The target was a protein of the glyoxalase/bleomycin resistance protein/dioxygenase family. Its binding site was a largely hydrophobic stretch of β-strands, bordered by a helix and several polar loops.

Target sequence: MKRFHIALAVANLDVSIDDYSRRLGQPPSAVVPGQYAMWRTDLLNFSINEKPEQAGQLRHVGFEDDFVDGYSSSVDVNGLEWELFSAAEQDRRIVGTYGVPVKR

The starting design was a 69-residue minibinder with two helices facing this site: SNNGFQSPAARKIVKEMIKEVIKANKEYLKRLEKKLKEEGGKNKERKEKIKGIKNVISFLRSLLRDHLP

The two are predicted to dock like this:
């Protein structure tokens, strides 16, 4: 399974969770209070971080791919950061970094 | 380097990528809608997938409008 990944900085996490959950028609797959939320749909992996100074900026893009082992990132000639990771690796990093279980 | 999509070039690439993802989701939606019709409209899982894809398309359009005008 493969999902396009987009990461967005937001000013207020709780307000953003309410808004994006309504738009996506589902609750987040993972929430780290005051810091982070992520939604997985069939073809989209969308995440937000609470970073008021950067609110409204897309932080990076990438692909979630079940056939990839681990996590990697690179920066292209235009300065755009691309991430590549499996859903399992993303889950492990959310748990390891934030100590919060991820809903699959 | 221009991190965080601040450069005009990076913003343009991300806008085009989102447009391509919307296009891919619309093509996928058409295929699932065709399959549901062939099934007589009686596949709950396919109905939920169709609803989810429509929500994703609408959401991506809102990102283009609100964050990448």
């Amino acid at each position: 399974m493969k999902r396009f990944h987009i990461a967005l900085a937001v000013a207020n996490l709780d307000v953003s969770i309410d808004d994006y959950s309504r738009r996506l028609g589902q609750p987040p797959s993972a929430v780290v209070p005051g810091q982070y939320a992520m939604w997985r749909t069939d073809l989209l992996n969308f995440s937000i971080n609470e970073k008021p100074e950067q609110a409204g900026q897309l932080r990076h893009v990438g692909f979630e791919d079940d056939f990839v082992d681990g996590y990697s990132s690179s920066v292209d000639v235009n300065g755009l950061e691309w991430e590549l990771f499996s859903a399992a690796e993303q889950d492990r990093r959310i748990v390891g970094t934030y100590g919060v279980p991820v809903k699959r | 380097s221009n991190n965080g999509f601040q450069s005009p070039a990076a913003r343009k690439i991300v806008k085009e990528m989102i447009k391509e993802v919307i296009k891919a989701n619309k093509e996928y939606l058409k295929r699932l809608e065709k399959k549901l019709k062939e099934e007589g409209g009686k596949n709950k899982e396919r109905k939920e997938k169709i609803k989810g894809i429509k929500n994703v398309i609408s959401f991506l359009r809102s990102l283009l409008r609100d964050h990448l005008p």

All structures and binding effects described here were computed, and none was measured. Each design was made from the parent sequence, meaning the best one up to that point, and compared with it. All mutations were in the binder.

The first design combined Asn2Asp, Val56Phe and Leu68Tyr, and was predicted to impair binding severely. Asn2 had made no lasting contact, Val56 in helix 2 had rested on target Thr41 and Leu44, and Leu68 in the tail on target Leu58. The complex could no longer be modelled reliably, so crowding by the new rings was only a possible cause.

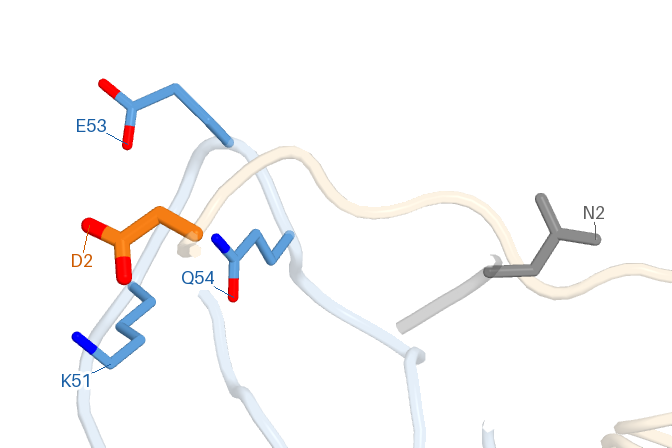
Asn2Asp laid onto the parent's pose near target Lys51, Glu53 and Gln54, with the old side chain gray, the new one orange and target residues blue. The close-ups each come from a single predicted structure, whose polar contacts are dashed; the text goes by what most predictions agree on, which may be fewer bonds.

With Ile13Tyr, Phe59Tyr and Ser62Asp, computed binding fell steeply. Ile13 had only grazed the target, but Phe59 in helix 2 had sat among target Tyr20, Arg23, Leu24, Leu44 and Phe46, and Ser62 had hydrogen-bonded to that arginine. No dependable binding arrangement emerged. Burying a hydroxyl in the mostly nonpolar pocket may have been costly.

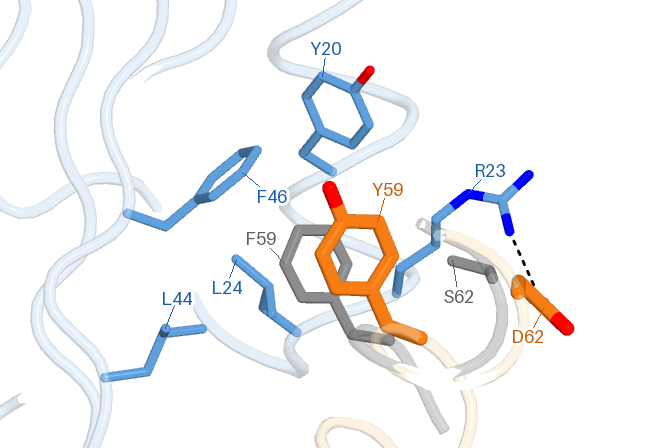
Phe59Tyr and Ser62Asp with target Tyr20, Arg23, Leu24, Leu44 and Phe46.

Lys19Glu and Val21Thr, both in helix 1, were predicted to improve binding greatly. Position 19 made no persistent contact before or after, and Thr21 lay against target Phe4 just as the similarly shaped valine had. Farther off, binder His67 gained contacts with target Gly56 and Leu58. The local contacts did not explain so large a gain. This design became the parent sequence.

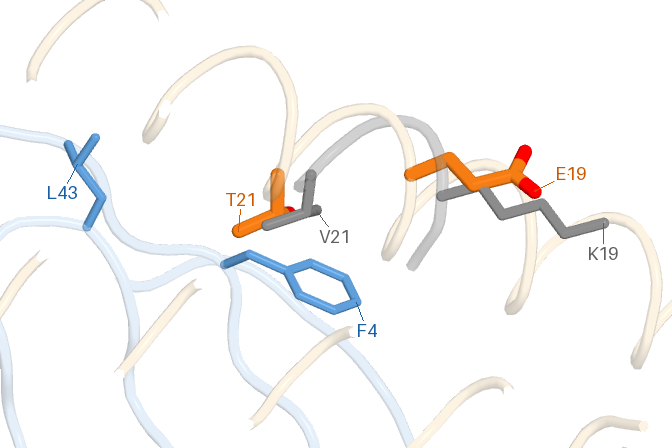
Val21Thr and Lys19Glu with target Phe4 and Leu43.

Computed binding went far down with Ala10Ile, Val56Phe and Leu68Gln, and the binder could not be placed with confidence. Ala10 had only brushed target Asn78 and Leu80, while Leu68 had offered target Leu58 a nonpolar partner that glutamine would imitate poorly. Val56Phe had now accompanied two such results, suggesting little room beside target Thr41 and Leu44, though it was never tested alone.

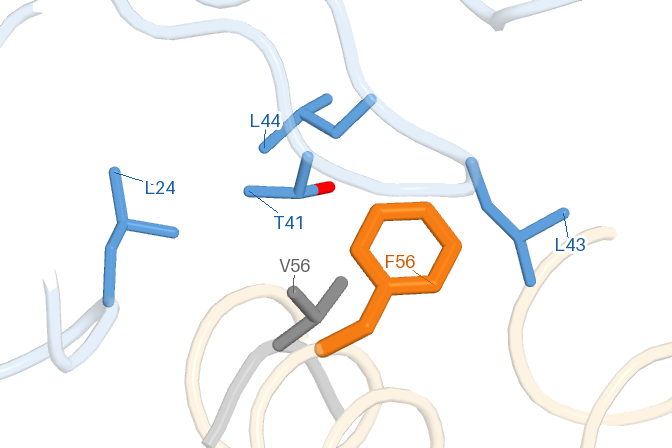
Val56Phe with target Leu24, Thr41, Leu43 and Leu44.

Ile13Ala with His67Phe was predicted to impair binding heavily. In the current parent, Ile13 of helix 1 lay on target Leu80 and Trp82, which alanine no longer reached. At the end of helix 2, Phe67 kept the histidine's packing against target Leu8, Gly56 and Leu58, but had no ring nitrogen to hydrogen-bond with the Gly56 backbone. Either loss could have mattered.

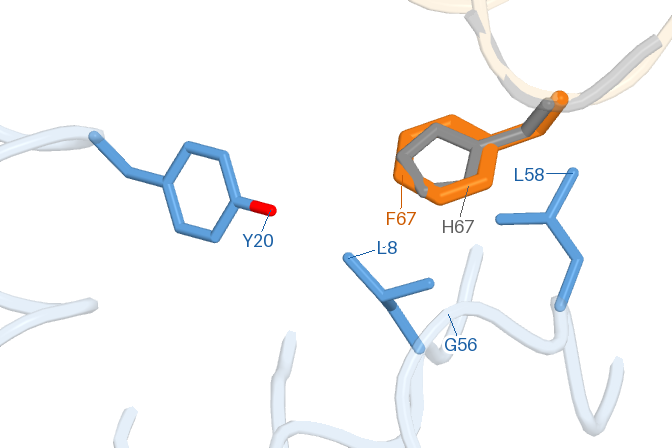
His67Phe with target Leu8, Tyr20, Gly56 and Leu58.

The next design carried Phe5Met, Ile13Val and Ile18Val, and computed binding went up. Val13 still covered target Leu80 and Trp82. Met5, in the N-terminal loop, gave up the phenylalanine's contacts with target Leu58 and Leu80, and Val18 only skimmed target Phe4 and Ile6. Reduced packing did not account for the gain, although smaller side chains may have let helix 1 settle more easily. All three were carried into the new parent sequence.

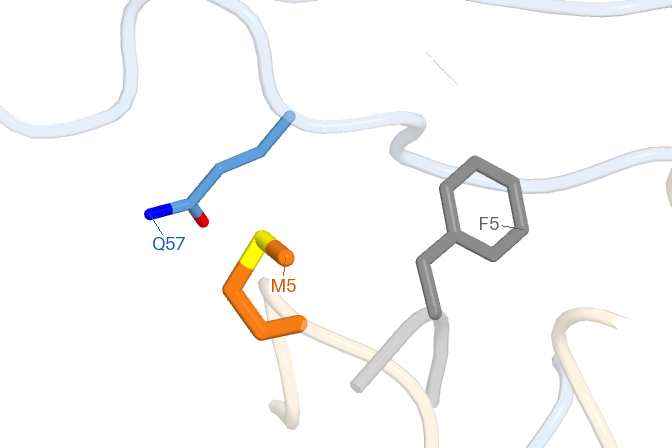
Phe5Met near target Gln57, with the old binder laid onto the new pose.

A large drop in computed binding followed Tyr28Ile, Leu60Ala and His67Arg. Tyr28 in helix 1 had hydrogen-bonded to target Asp42 and lain across Asp42 and Leu43, whereas isoleucine kept only Leu43. Ala60 fell short of target Leu44, and Arg67 lost both the histidine's close packing and its bond to the target's Gly56 backbone. Binder Val13 and Thr21 also lost contacts, so the damage appeared widespread.

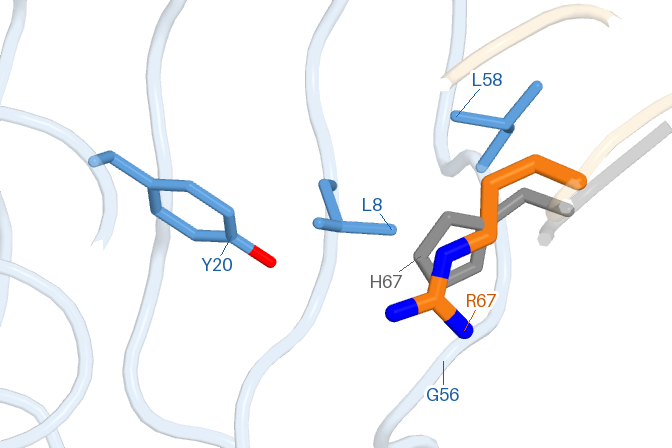
His67Arg with target Leu8, Tyr20, Gly56 and Leu58.

Thr21Ala and Leu63Ile left computed binding essentially unchanged. Ala21 still met target Phe4, so the threonine hydroxyl seemed dispensable, and position 63 in helix 2 stayed in only light contact with target Ile6. Elsewhere, binder Val18 reached target Phe4 and Ser62 bonded to target Arg23, while Leu60 left target Leu44. The parent sequence was retained.

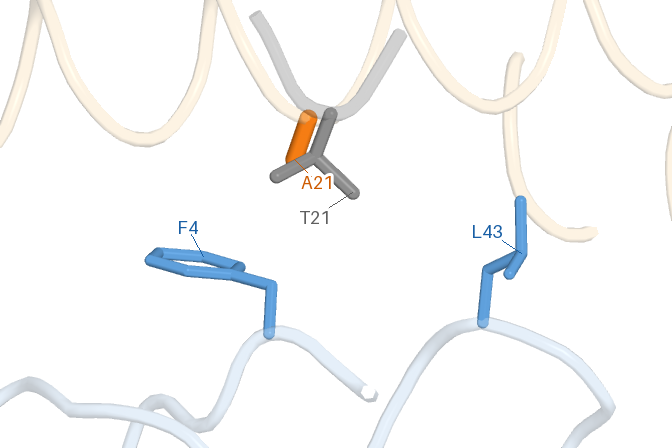
Thr21Ala with target Phe4 and Leu43.

Asn2Ser, Ala9Pro and Lys49Arg were predicted to make little difference to binding and were not kept. Position 2 remained away from the interface. Pro9 lay against target Asn78 as alanine had, near the start of helix 1 where proline is usually tolerated. Arg49 in helix 2 preserved the salt bridge to target Asp42 and added some packing, so either positive residue seemed to serve.

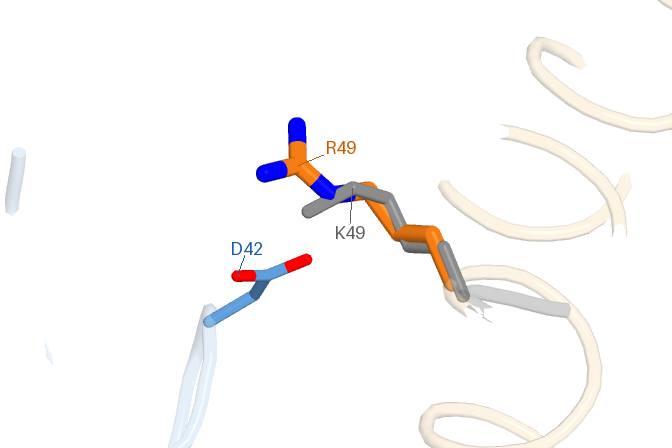
Lys49Arg with target Asp42.

Asn25Phe together with Phe59Lys sent computed binding sharply down, leaving no trustworthy model of the complex. Asn25 in helix 1 had rested on target Leu43. Lysine at position 59 would have brought a positive charge into a hydrophobic pocket beside target Arg23, a plausible cause, although the added bulk at position 25 could also have contributed.

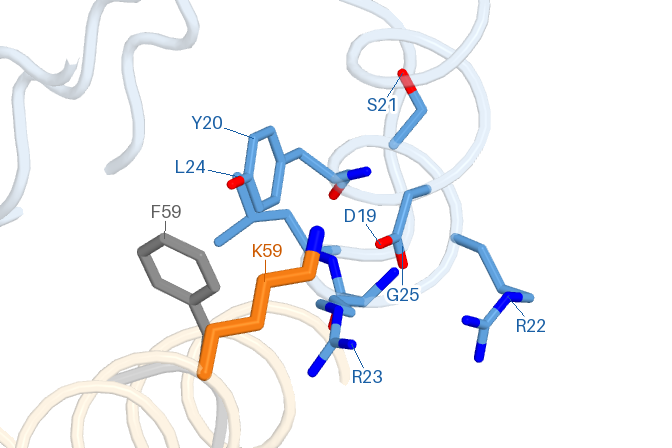
Phe59Lys laid onto the parent's pose beside target Asp19 through Gly25.

Asn25Thr and Tyr28Glu were predicted to impair binding. Thr25 maintained the contact with target Leu43, but Glu28 scarcely reached that leucine and lost the tyrosine's packing and hydrogen bond with target Asp42. Replacing a hydrogen-bond donor with a negative charge near an aspartate was the likelier problem.

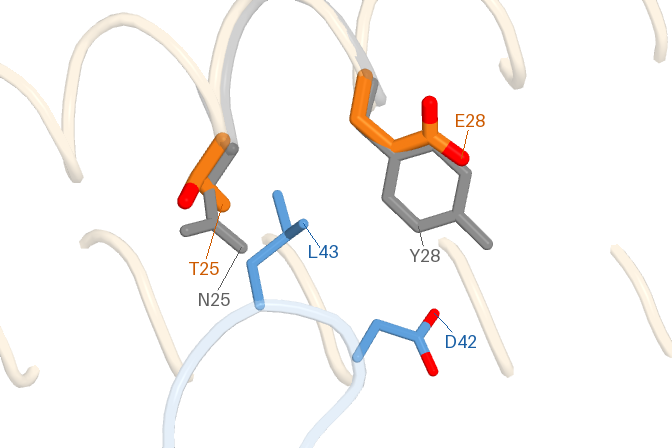
Tyr28Glu and Asn25Thr with target Asp42 and Leu43.

For Ala9His with Ala24Phe, computed binding was much lower. His9 still touched target Asn78, and Phe24 in helix 1 stayed as marginal to target Leu43 as alanine had been. Binder Ser62 even gained a hydrogen bond to target Arg23. The contacts left this loss unexplained.

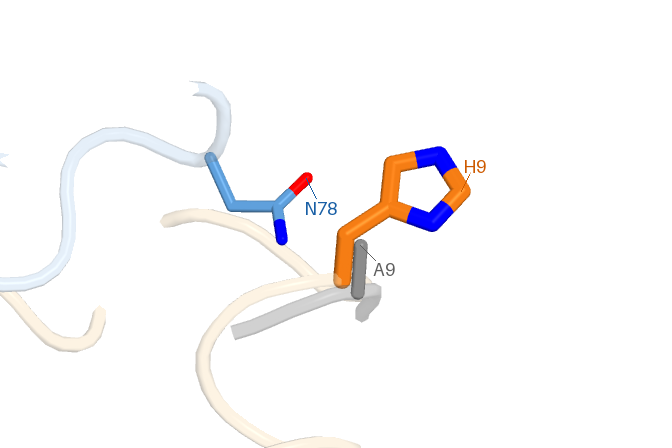
Ala9His with target Asn78.

Ala9Glu, Val13Tyr and Ala24Leu were predicted to impair binding substantially. Glu9 drew away from target Asn78, and binder Ser7 lost its hydrogen bond to that residue's backbone. Tyr13 kept target Trp82 but not Leu80, which binder Ala10 now touched, while binder Leu24 remained peripheral. The larger residues at 9 and 13 may have shifted the start of helix 1.

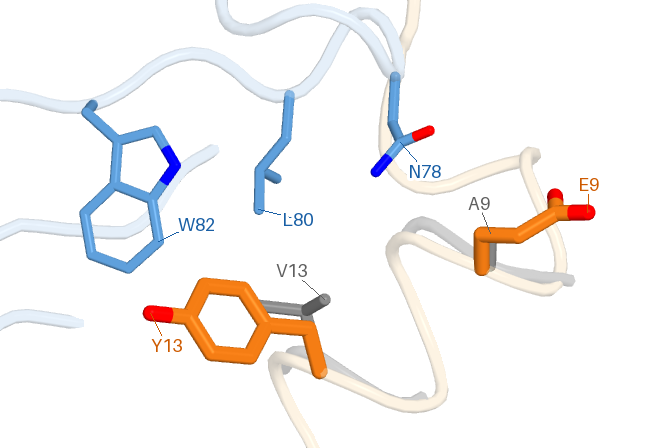
Val13Tyr and Ala9Glu with target Asn78, Leu80 and Trp82.

Ala24Leu, Ile53Thr and Val56Thr were predicted to improve binding. Thr56, about the size of valine, stayed against target Leu44 and turned a packing contact with target Thr41 into a hydrogen bond. Thr53 in helix 2 lightly met target Asp42, and binder Leu24 again only brushed target Leu43. Target Arg23 also gained a hydrogen bond from binder Ser62 and a salt bridge from Asp66. The new polar contacts offered a reasonable explanation, though no mutation was isolated. This became the parent sequence.

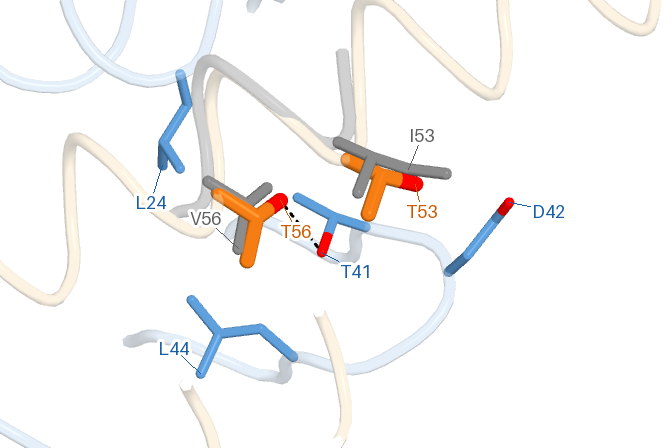
Val56Thr and Ile53Thr with target Leu24, Thr41, Asp42 and Leu44.

Computed binding went down with Asn3Ser, Met5Ser and Tyr28Arg. Position 3 made no stable contact either way. Met5 had come to rest on target Leu58 in this parent, and serine lost that contact. Arg28 still lay across target Asp42 and Leu43, exchanging the hydrogen bond for a salt bridge with Asp42. Either the charge pair was a poorer substitute for tyrosine or it could not offset the loss at position 5.

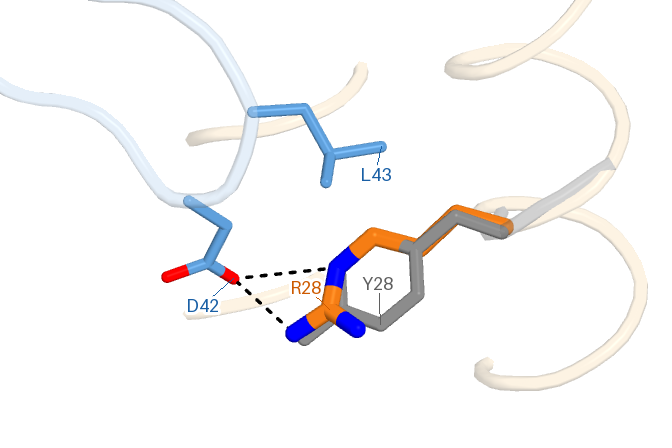
Tyr28Arg with target Asp42 and Leu43.

The combination of Tyr28Met, Thr56Gln and His67Phe was predicted to impair binding strongly. Met28 held target Leu43 but let go of Asp42. Gln56 still hydrogen-bonded to target Thr41 but no longer covered Leu44. Phe67 lost target Leu58 and the bond to the Gly56 backbone, and binder Asp66 lost its salt bridge. Each replacement thus did only part of its predecessor's job.

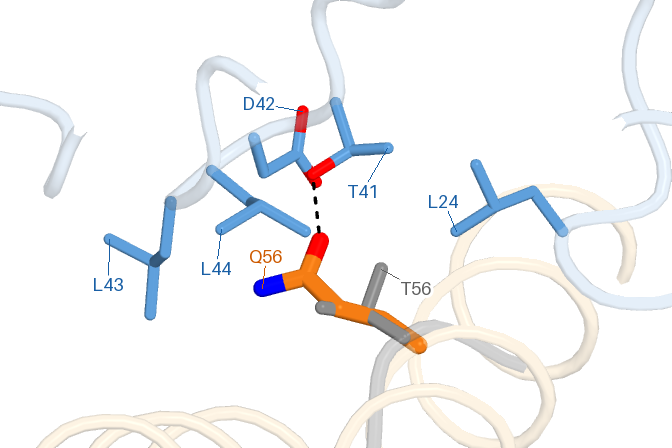
Thr56Gln with target Leu24, Thr41, Asp42, Leu43 and Leu44.

With Asn3Trp, Thr56Phe and His67Met, computed binding dropped steeply and no reliable complex was obtained. Asn3 had been outside the interface, but the other two mutations removed the side chains that hydrogen-bonded to target Thr41 and the Gly56 backbone. Phenylalanine at binder position 56 again coincided with an uncertain placement, consistent with a cramped site.

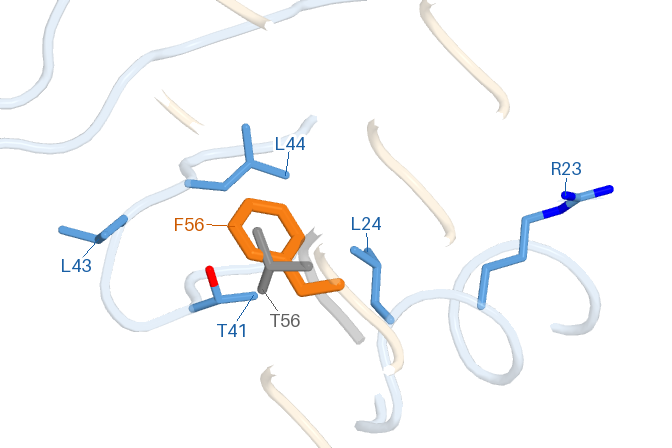
Thr56Phe with target Arg23, Leu24, Thr41, Leu43 and Leu44.

Met17Arg and Phe59Leu left computed binding about level, and the parent sequence stayed. Arg17 in helix 1 lay on target Phe4, Phe63 and Trp82 as methionine had, probably through its long aliphatic stem. Leu59 kept target Tyr20, Leu24 and Phe46 but not Arg23 or Leu44, and binder Ser62 and Asp66 also parted from that arginine. New contacts may have compensated: binder Val18 met target Phe4, Leu63 met target Phe46, and Asn55 hydrogen-bonded to the target's Leu24 backbone.

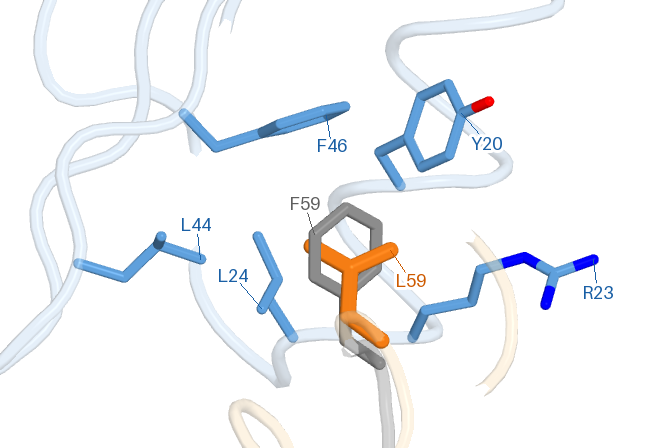
Phe59Leu with target Tyr20, Arg23, Leu24, Leu44 and Phe46.

The best design overall carried Phe5Met, Ile13Val, Ile18Val, Lys19Glu, Val21Thr, Ala24Leu, Ile53Thr and Val56Thr. It was predicted to bind far better than the starting design, with a confidently modelled interface.

Its sequence was: SNNGMQSPAARKVVKEMVEETIKLNKEYLKRLEKKLKEEGGKNKERKEKIKGTKNTISFLRSLLRDHLP

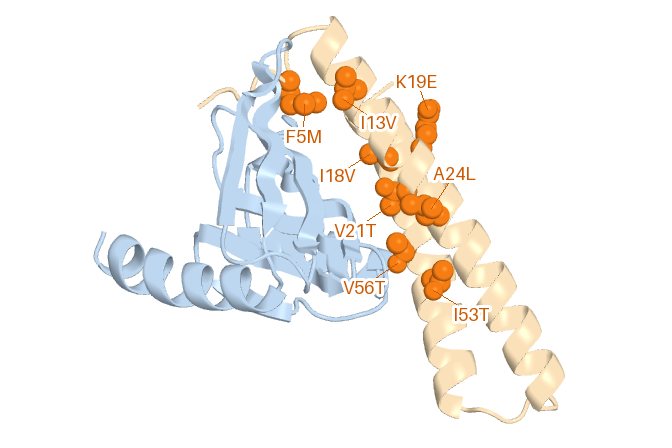
The final complex, with the target pale blue, the binder pale orange and the side chains that differ from the start as orange spheres.

Taken together, the predictions favored a hydrophobic center of moderately sized side chains, edged by well-placed polar groups. On helix 1, they favored valine at 13 against target Leu80 and Trp82, a long side chain at 17 over target Phe4, Phe63 and Trp82, and compact residues at 9 and 21. On helix 2, they favored phenylalanine or leucine at 59 in the pocket formed by target Tyr20, Leu24 and Phe46. Binder Val14 on target Val61 and Leu80, Leu60 on target Leu44, and Met5 and Leu68 on target Leu58 extended this nonpolar surface.

At the edges, the favored residues mostly combined packing with a polar bond: Tyr28 and a positive residue at 49 for target Asp42, Thr56 for target Thr41 and Leu44, and His67 for the target's Gly56 backbone. Binder Ser62 and Asp66 paired with target Arg23, though those bonds appeared replaceable. Glu19 with Thr21 brought the largest predicted gain, for reasons the contacts did not reveal.

The predictions argued against phenylalanine or glutamine at 56, tyrosine or lysine at 59, alanine or tyrosine at 13, histidine or glutamate at 9, and the replacements tried for Tyr28 and His67. Because mutations were always tested in groups, these preferences were inferences, best supported where the same pattern recurred across designs.